# Side-chain replacements in an antibody Fv against a PIN domain protein

The target was a PIN domain-containing protein from Candidatus Gottesmanbacteria, and the sequence used may represent one domain of it. The site was a mostly helical surface, with adjoining loops and part of a strand, where hydrophobic side chains lay among polar and charged ones.

Target sequence: MRYLLDTSIIIDLLRNEETVRKFIADHMEDEIITSCICQAEVAAGIYHSKTDDISKRKKQTDEIFSSFFQVSEFDSSQADIFGRIKADLAENGQLIEDMDILIAAACISNNAILVTGNLKHFDRVKNLQIFPL

Starting Fv: VH: QVQLQQSGAELAKPGASVNLSCKASGYLFKIYHMHWVKQRPGQGLEWIGYIYPGNGEISYNQQFKDKATLTADKSSSTAYMQLSRLTYEDSSVYYCARTSRFPIVFGMTLFVWGTGTTVTVSS VL: DVLMTQIPLSLPVSLGDQASISCRSSQNLLDSNGLSSLEWYLQKPGQSPKLLIYKASNRLSGVPDRFSGSGSGTDFTLKISRVEAEDLGVYYCFQDLQLPLTFGSGTKLEIK

A model of the two together, with the target as the first chain:
Amino acid sequence: MRYLLDTSIIIDLLRNEETVRKFIADHMEDEIITSCICQAEVAAGIYHSKTDDISKRKKQTDEIFSSFFQVSEFDSSQADIFGRIKADLAENGQLIEDMDILIAAACISNNAILVTGNLKHFDRVKNLQIFPL
Amino acid sequence: QVQLQQSGAELAKPGASVNLSCKASGYLFKIYHMHWVKQRPGQGLEWIGYIYPGNGEISYNQQFKDKATLTADKSSSTAYMQLSRLTYEDSSVYYCARTSRFPIVFGMTLFVWGTGTTVTVSS
Amino acid sequence: DVLMTQIPLSLPVSLGDQASISCRSSQNLLDSNGLSSLEWYLQKPGQSPKLLIYKASNRLSGVPDRFSGSGSGTDFTLKISRVEAEDLGVYYCFQDLQLPLTFGSGTKLEIK
């Protein structure tokens, strides 16, 4: 099985939250991936912080991202899938944040199951398999 | 299936060196720490050290720093331990053991253990 | 170095008994998240060790629910509610908070 962790799940992983810990233990041998889009969101949070520990936080996040089976890069296939999702959601009056559409496109492109705590936003996306946490 | 297949039994003379291998399969070798553990006959377990194949980071138990040399070959998914200047005290079973991924969650919990290699040092 | 003390060293039981194994560390094993960096392994005769419990109390998937770990900081307990023949062997506690990583001396669970 291939699972893609969204940004909120990665933040919970950094906090060692019990539900994420159990998920990882139960799926240790599965392909656990994420997207460079999630990496960008985590990075934005670090640099918006007013703490003087930016270097420490960056080291911690770099270690986490090196532990994924893969950090999926954005490519032309994902760009096409993004466009199709966005057009479908706009036609139905159900738009979600562009960053979430990019994450969904990464999941579909990688044939991955999205792991998220935000089921309400992502359940609008057709052909997206979701593992809610 | 995740497996750690270790090399066969070694018979060596005092003062010699031996090379032990641990071939990993069923997972991405470079993103997990590989540990080595010693068990003397009828005795408990001693931690030797680890290697992280992704970047080559190594840590040794100080007691083994001059005894064991850890290496890893990413292309063959194989970890190696050389034991040097063997003495009768080095006669043991040696295990490789793989950790989790995401050490922030699991630290260095040893999730998968190899089959073990018996080393016998005799004259 | 963190010294790991196990009690008892030998634990004779009858099948169906409850068994309790104690592990004490010379130093506090709480990590920065408030979890204790302590594991329990079982080594059955002629086999490699196998993980049972991680972070003091978390049972690995596939380990029977008759196994439970408890304790925090320095004092830890492994309990087996009803011992079965397949549970026999040597149990080790292990700390992974500080280098060098250290095992307890082991507790042999055996039939009376």
């Amino acid at each position: 099985m291939r699972y893609l962790l969204d940004t909120s799940i990665i933040i919970d992983l950094l906090r060692n939250e019990e539900t994420v810990r159990k998920f990882i233990a139960d799926h240790m041998e599965d392909e656990i991936i994420t997207s460079c889009i999630c990496q960008a969101e985590v990075a934005a949070g670090i640099y918006h912080s007013k703490t003087d520990d930016i270097s420490k936080r960056k080291k911690q996040t770099d270690e986490i991202f090196s532990s994924f089976f893969q950090v999926s890069e954005f490519d032309s296939s994902q760009a096409d899938i993004f466009g199709r999702i966005k057009a479908d959601l706009a036609e139905n009056g159900q738009l979600i944040e562009d960053m979430d559409i990019l994450i969904a496109a990464a999941c579909i492109s990688n044939n991955a199951i999205l792991v998220t705590g935000n089921l309400k936003h992502f359940d609008r996306v057709k052909n997206l398999q979701i593992f809610p946490l | 299936q995740v497996q750690l297949q270790q090399s066969g039994a070694e018979l060596a003379k005092p003062g010699a060196s031996v090379n032990l291998s641990c071939k990993a399969s069923g997972y991405l070798f470079k993103i997990y720490h590989m540990h080595w553990v010693k068990q003397r006959p009828g005795q408990g377990l001693e931690w030797i050290g680890y290697i992280y194949p992704g970047n080559g980071e190594i840590s040794y138990n100080q007691q083994f720093k001059d005894k064991a040399t850890l290496t890893a070959d990413k292309s063959s998914s194989t970890a190696y331990m050389q034991l040097s200047r063997l003495t009768y005290e080095d006669s043991s079973v040696y295990y490789c053991a793989r950790t989790s991924r995401f050490p922030i969650v699991f630290g260095m919990t040893l999730f998968v253990w190899g089959t073990g290699t018996t080393v016998t040092v005799s004259s | 170095d963190v010294l790991m003390t196990q009690i008892p060293l030998s634990l004779p039981v009858s099948l169906g008994d409850q068994a309790s194994i104690s592990c004490r560390s010379s130093q506090n094993l709480l990590d920065s998240n408030g979890l204790s960096s302590l594991e329990w392994y079982l080594q059955k005769p002629g086999q490699s060790p196998k993980l049972l419990i991680y972070k003091a109390s978390n049972r690995l998937s596939g380990v029977p629910d008759r196994f439970s770990g408890s304790g925090s900081g320095t004092d830890f307990t492994l309990k087996i509610s009803r011992v079965e023949a397949e549970d026999l062997g040597v149990y080790y506690c292990f700390q992974d908070l500080q280098l060098p990583l250290t095992f307890g001396s082991g507790t042999k669970l055996e039939i009376k």

All structures and outcomes here reflect a computational model's reading of the interface, and none was measured in a laboratory. Residues are numbered sequentially along each chain, without an antibody numbering scheme. Each variant was made from, and compared with, the best design at that point, called the template.

## The heavy-chain CDR3 loop and neighbouring light-chain loops

Replacement of heavy-chain arginine 101 to proline, in CDR-H3, improved predicted binding. The arginine had rested against target Met28 and Ile32 and formed hydrogen bonds to the backbone of target Asp30, Ile32 and Ser67. Proline retained only the contact with Met28, so the contacts did not explain the gain. Because its ring restricts the backbone, proline may have held the loop in a shape suited to the site. This variant became the template.

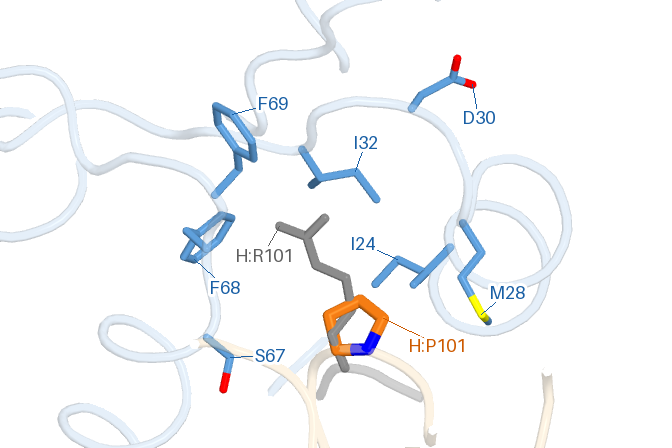
Heavy-chain arginine 101 to proline, with the old side chain in gray, the new one in orange, and target residues including Met28, Asp30, Ile32 and Ser67 in blue. Throughout, dashed lines are the polar contacts of just the one model drawn; the text counts only contacts that most of the models share.

When heavy-chain phenylalanine 102 to leucine was combined with light-chain leucine 35 to isoleucine, predicted binding was greatly reduced. In CDR-H3, Phe102 had spanned a largely hydrophobic patch formed by target Leu13, Ile24, Ile32, Ser67 and Phe68, whereas the smaller leucine reached only Leu13 and Ile24. Light-chain position 35, in CDR-L1, merely grazed target Asn16 and Arg21 with either side chain. Loss of the aromatic ring was therefore the likelier cause, although the replacements were not tested separately. Neither was kept.

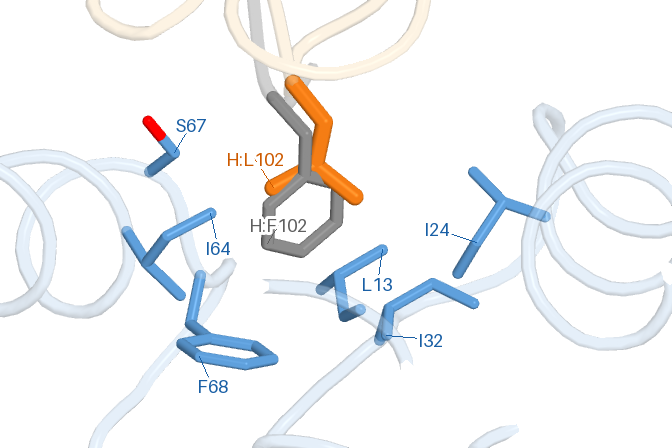
Heavy-chain phenylalanine 102 to leucine, shown with target Leu13, Ile24, Ile32, Ile64, Ser67 and Phe68.

Light-chain asparagine 58 to aspartate, in CDR-L2, gave improved predicted binding. The asparagine had made only marginal contact with target Glu18 and Arg21. Aspartate formed a salt bridge with Arg21, although it also brought a negative charge close to Glu18. Elsewhere, the backbone of heavy-chain Val105 gained a hydrogen bond to target Asn16. The benefit could have come from the charge pairing, from the adjustment in CDR-H3, or from both. Light-chain Asp58 was carried forward.

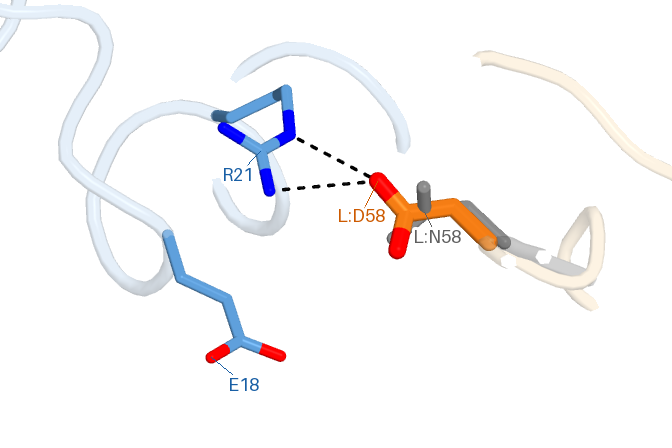
Light-chain asparagine 58 to aspartate, beside target Glu18 and Arg21.

## Heavy-chain CDR3 and the CDR1 margin

With heavy-chain proline 101 to histidine, predicted binding was reduced. In this template the proline lay against target Met28, and its backbone formed a hydrogen bond to target Ser67. Histidine preserved that bond but lost the Met28 contact. The bond from heavy-chain Val105 to target Asn16 also disappeared, while light-chain Leu35 settled against target Arg21. A larger, more polar residue without proline's backbone restraint may have changed how the loop sat. Proline was retained.

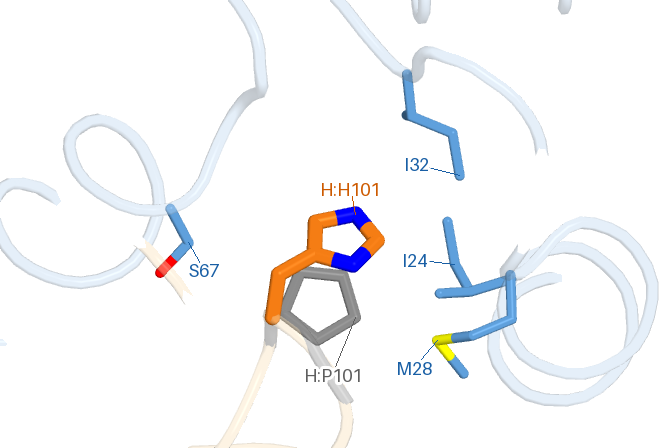
Heavy-chain proline 101 to histidine, with target Ile24, Met28, Ile32 and Ser67.

Heavy-chain lysine 30 to arginine, in CDR-H1, left predicted binding essentially unchanged. The lysine had no persistent contact with the target, and the arginine only brushed target Phe69. An exchange of positive side chains at the margin of the interface apparently offered little to gain or lose, and the template stayed as it was.

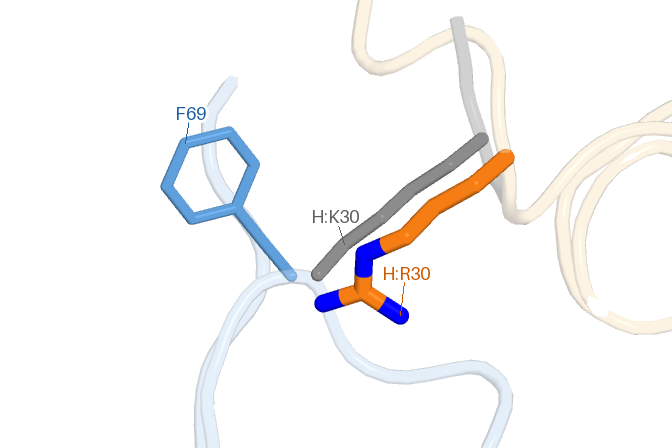
Heavy-chain lysine 30 to arginine, near target Phe69.

The variant carrying heavy-chain valine 105 to asparagine, in CDR-H3, was about unchanged in predicted binding. Valine had contacted target Leu13 and Arg21, with a hydrogen bond from its backbone to target Asn16. Asparagine stayed against Leu13 and formed hydrogen bonds to the Leu13 backbone and to Asn16, but gave up the Arg21 contact. In addition, heavy-chain Ile104 gained contact with target Glu63, and heavy-chain Phe102 lost contact with target Ile32. The gains and losses seem to have roughly cancelled, and the replacement was not adopted.

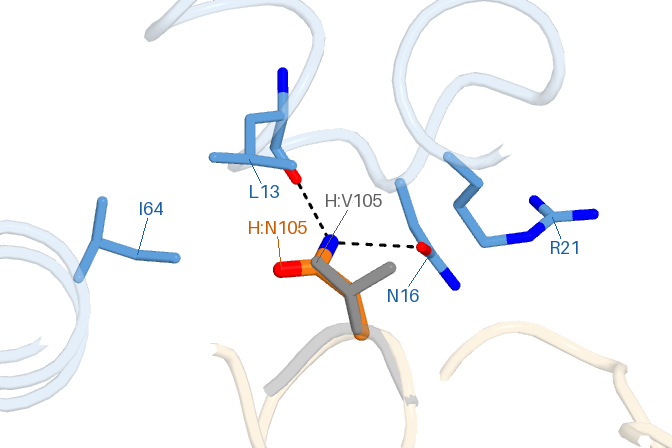
Heavy-chain valine 105 to asparagine, among target Leu13, Asn16, Arg21 and Ile64.

Changing heavy-chain proline 101 to threonine reduced predicted binding. Proline's contact with target Met28 and its backbone hydrogen bond to target Ser67 gave way to a faint contact with Ser67 alone. The salt bridge between heavy-chain Arg98 and target Glu29 was lost as well. Arginine, histidine and threonine differ widely in size and charge, yet all fared worse than proline, which suggested that backbone geometry mattered at this position. The template kept Pro101.

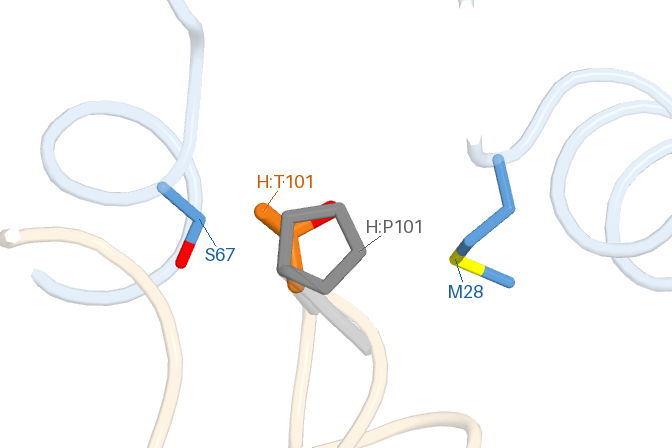
Heavy-chain proline 101 to threonine, with target Met28 and Ser67.

## The hydrophobic face of heavy-chain CDR3

Heavy-chain proline 103 to threonine and heavy-chain valine 105 to leucine, made together, improved predicted binding. Pro103 had only skimmed target Ser67, and the threonine made no lasting target contact. Leu105 kept the valine's contacts with target Leu13 and Arg21 and also lay against target Asn16 and Ile24. The backbone hydrogen bond to Asn16 passed from position 105 to heavy-chain Ile104, which also reached target Leu14, while heavy-chain Pro101 came to rest against target Ser67. The longer leucine plausibly covered the helical surface more fully, but removing a proline could also have let the loop resettle, so neither replacement could be credited alone. Both entered the template.

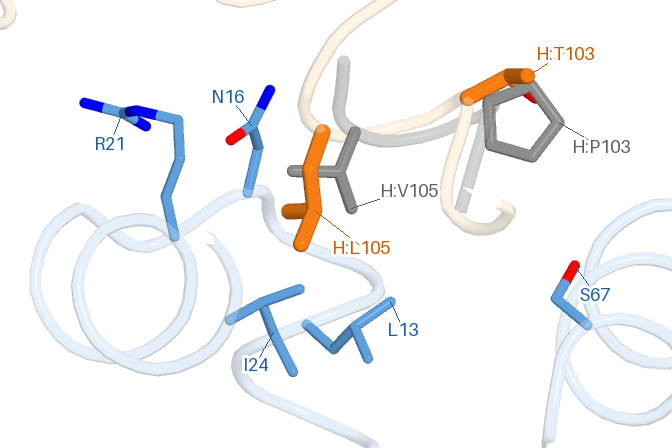
Heavy-chain valine 105 to leucine and proline 103 to threonine, with target Leu13, Asn16, Arg21, Ile24 and Ser67.

Pairing heavy-chain leucine 105 to phenylalanine with heavy-chain phenylalanine 106 to leucine sharply reduced predicted binding. Phe105 still met target Leu13 and Asn16 but exchanged Arg21 and Ile24 for Leu14 and Ile64. At position 106, the original ring had covered target Arg21, Ile24, Ala25 and Met28, whereas leucine reached only Arg21 and Ile24. Heavy-chain Ile104 lost its interactions with target Leu14 and Asn16, and light-chain Tyr54 lost target Arg21, although heavy-chain Phe111 gained target Ala25. Since the swap preserved the loop's composition, the placement of the ring appeared to matter beyond overall hydrophobicity. The share of each replacement was unresolved, and both were discarded.

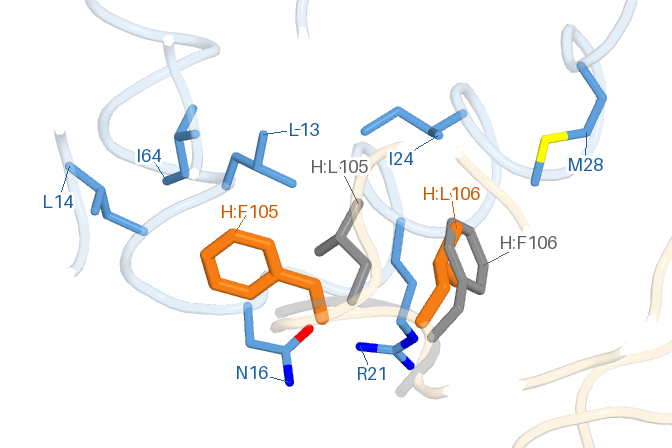
Heavy-chain leucine 105 to phenylalanine and phenylalanine 106 to leucine, with target Leu13, Leu14, Asn16, Arg21, Ile24, Met28 and Ile64.

For heavy-chain phenylalanine 102 to methionine together with light-chain aspartate 58 to histidine, predicted binding was reduced. Methionine maintained contact with target Leu13, Ile24 and Phe68, but not with Ile32 or Ser67. Histidine made only a glancing contact with target Arg21 in place of the salt bridge. Contacts of heavy-chain Pro101 with target Ser67 and of light-chain Tyr54 with target Arg21 also lapsed. The result was consistent with a preference for a broad aromatic ring at heavy-chain position 102, though the histidine may have contributed. The template was not altered.

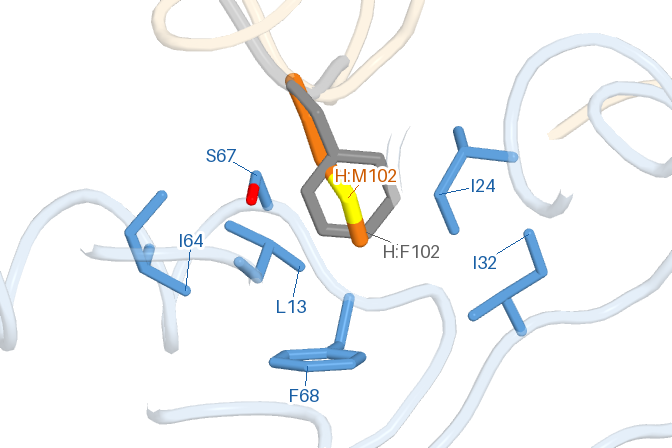
Heavy-chain phenylalanine 102 to methionine, among target Leu13, Ile24, Ile32, Ile64, Ser67 and Phe68.

Heavy-chain phenylalanine 106 to tryptophan left predicted binding greatly reduced. Tryptophan contacted the same target residues, Arg21, Ile24, Ala25 and Met28, and the differences lay elsewhere. Heavy-chain Leu105 lost target Leu13, heavy-chain Pro101 no longer rested against target Ser67, and light-chain Tyr54 lost target Arg21. New contacts joined heavy-chain Ile31 to target Ser67 and heavy-chain Phe102 to target Ile64. The bulkier ring probably shifted its neighbours without reaching new partners of its own. Phe106 remained in the template.

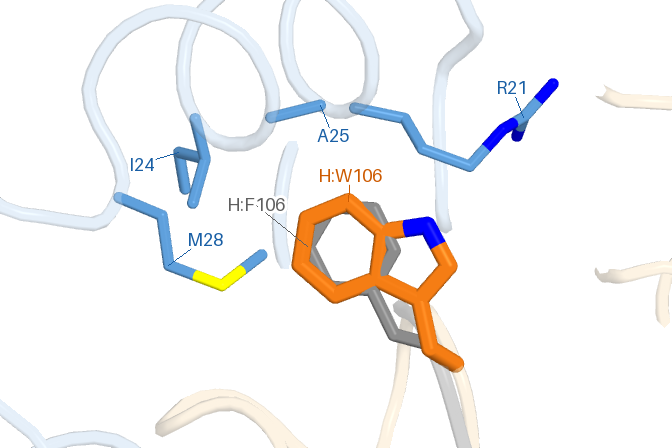
Heavy-chain phenylalanine 106 to tryptophan, with target Arg21, Ile24, Ala25 and Met28.

## The light-chain CDR2 edge

After replacement of light-chain serine 61 to aspartate, predicted binding was effectively unchanged. The serine had been in slight contact with target Asp26. Aspartate made fuller contact with that residue but placed like charges side by side. Repulsion may have offset the added contact, or this peripheral position may simply have mattered little. The serine was kept.

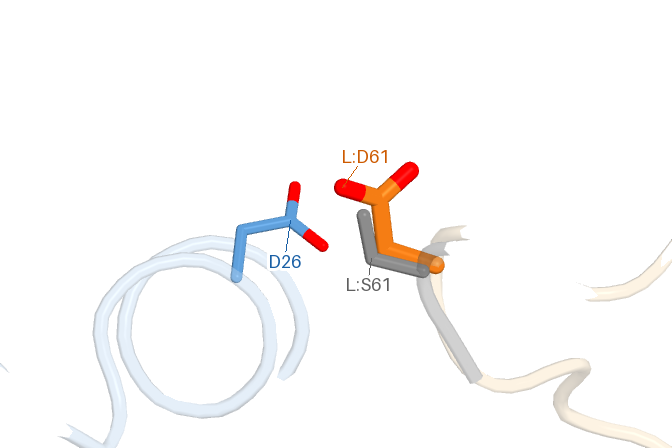
Light-chain serine 61 to aspartate, next to target Asp26.

Light-chain aspartate 58 to glutamine also left predicted binding about unchanged. The neutral glutamine only grazed target Arg21, so both the salt bridge and the unfavourable approach to target Glu18 were removed, perhaps with offsetting effects. The salt bridge thus appeared dispensable in this template. The contacts did not explain why glutamine matched aspartate when the similar asparagine had earlier fallen short of it. Asp58 stayed in the template.

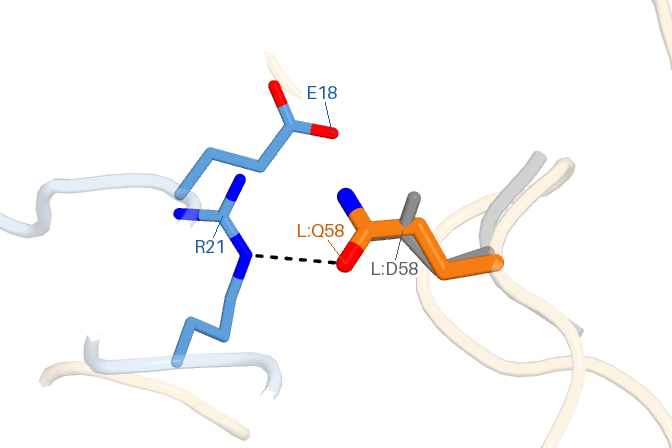
Light-chain aspartate 58 to glutamine, beside target Glu18 and Arg21.

## The middle and base of heavy-chain CDR3

With heavy-chain leucine 105 to methionine, predicted binding was improved. Methionine preserved the contacts with target Leu13, Asn16 and Arg21 and reached Val20 instead of Ile24. Its backbone took over the hydrogen bond to Asn16 from heavy-chain Ile104, and light-chain Leu35 also came against Asn16. Close contacts of heavy-chain Ile104 with target Leu14 and of heavy-chain Pro101 with target Ser67 were lost. The flexible, unbranched side chain may have followed this partly polar surface more closely than leucine could. Met105 was carried forward.

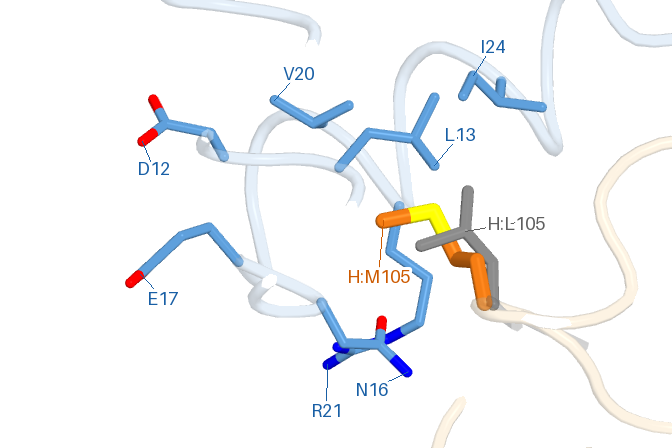
Heavy-chain leucine 105 to methionine, with target residues including Leu13, Asn16, Val20, Arg21 and Ile24.

Heavy-chain arginine 98 to valine, at the base of CDR-H3, reduced predicted binding. The arginine had formed a salt bridge with target Glu29, whereas the short, uncharged valine scarcely reached target Met28. Heavy-chain Tyr32 lost its hydrogen bond to the Met28 backbone, heavy-chain Pro101 lost its Met28 contact, and heavy-chain Met105 lost its bond to target Asn16. New contacts of heavy-chain Pro101, heavy-chain Phe111 and light-chain Ser61, with target Ser67, Ala25 and Asp26 respectively, did not compensate. The salt bridge probably helped to position this side of the interface, and Arg98 was retained.

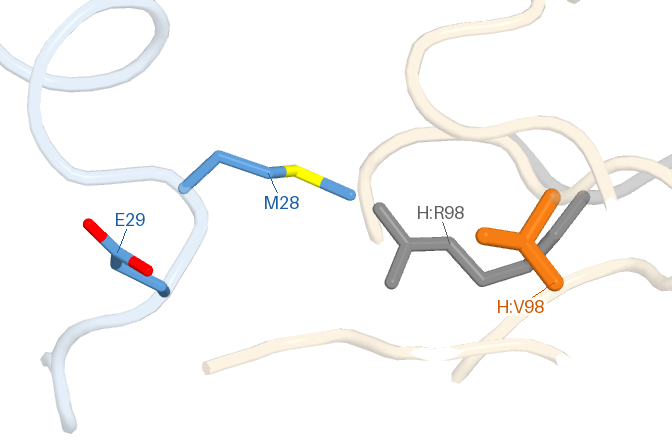
Heavy-chain arginine 98 to valine, with target Met28 and Glu29.

## The interface as a whole

The best design carried heavy-chain Pro101, Thr103 and Met105 and light-chain Asp58. Its predicted binding was greatly improved over that of the starting Fv, and its interface was modelled with confidence.

Final Fv: VH: QVQLQQSGAELAKPGASVNLSCKASGYLFKIYHMHWVKQRPGQGLEWIGYIYPGNGEISYNQQFKDKATLTADKSSSTAYMQLSRLTYEDSSVYYCARTSPFTIMFGMTLFVWGTGTTVTVSS VL: DVLMTQIPLSLPVSLGDQASISCRSSQNLLDSNGLSSLEWYLQKPGQSPKLLIYKASDRLSGVPDRFSGSGSGTDFTLKISRVEAEDLGVYYCFQDLQLPLTFGSGTKLEIK

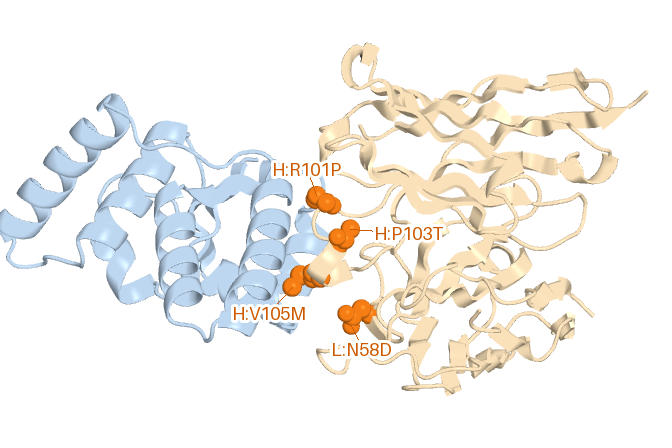
The final complex, with the target in pale blue, the Fv in pale orange, and side chains that differ from the start as orange spheres.

The predictions favoured a binder that presented a closely fitted hydrophobic CDR-H3 to the target's helices. Phenylalanine was preferred at heavy-chain position 102, against target Leu13, Ile24, Ile32 and Phe68, and at heavy-chain position 106, across target Arg21, Ile24, Ala25 and Met28. Proline was the best residue tried at heavy-chain position 101, probably for its effect on loop shape, and flexible methionine did best at position 105, beside target Asn16 and Val20. Heavy-chain Thr103 was compatible with this arrangement, but its own contribution was never isolated.

Around that core, the predictions favoured a long, positive side chain at heavy-chain position 98, opposite target Glu29, and either aspartate or glutamine at light-chain position 58, near target Arg21. The replacements tried at heavy-chain position 30 and light-chain position 61 made little difference. The heavy-chain changes to avoid were loss of Pro101, loss of the Arg98 salt bridge and enlargement of Phe106 to tryptophan. Variants with a nonaromatic residue at heavy-chain position 102, or with the ring moved from 106 to 105, were also disfavoured, although that evidence came only from paired replacements.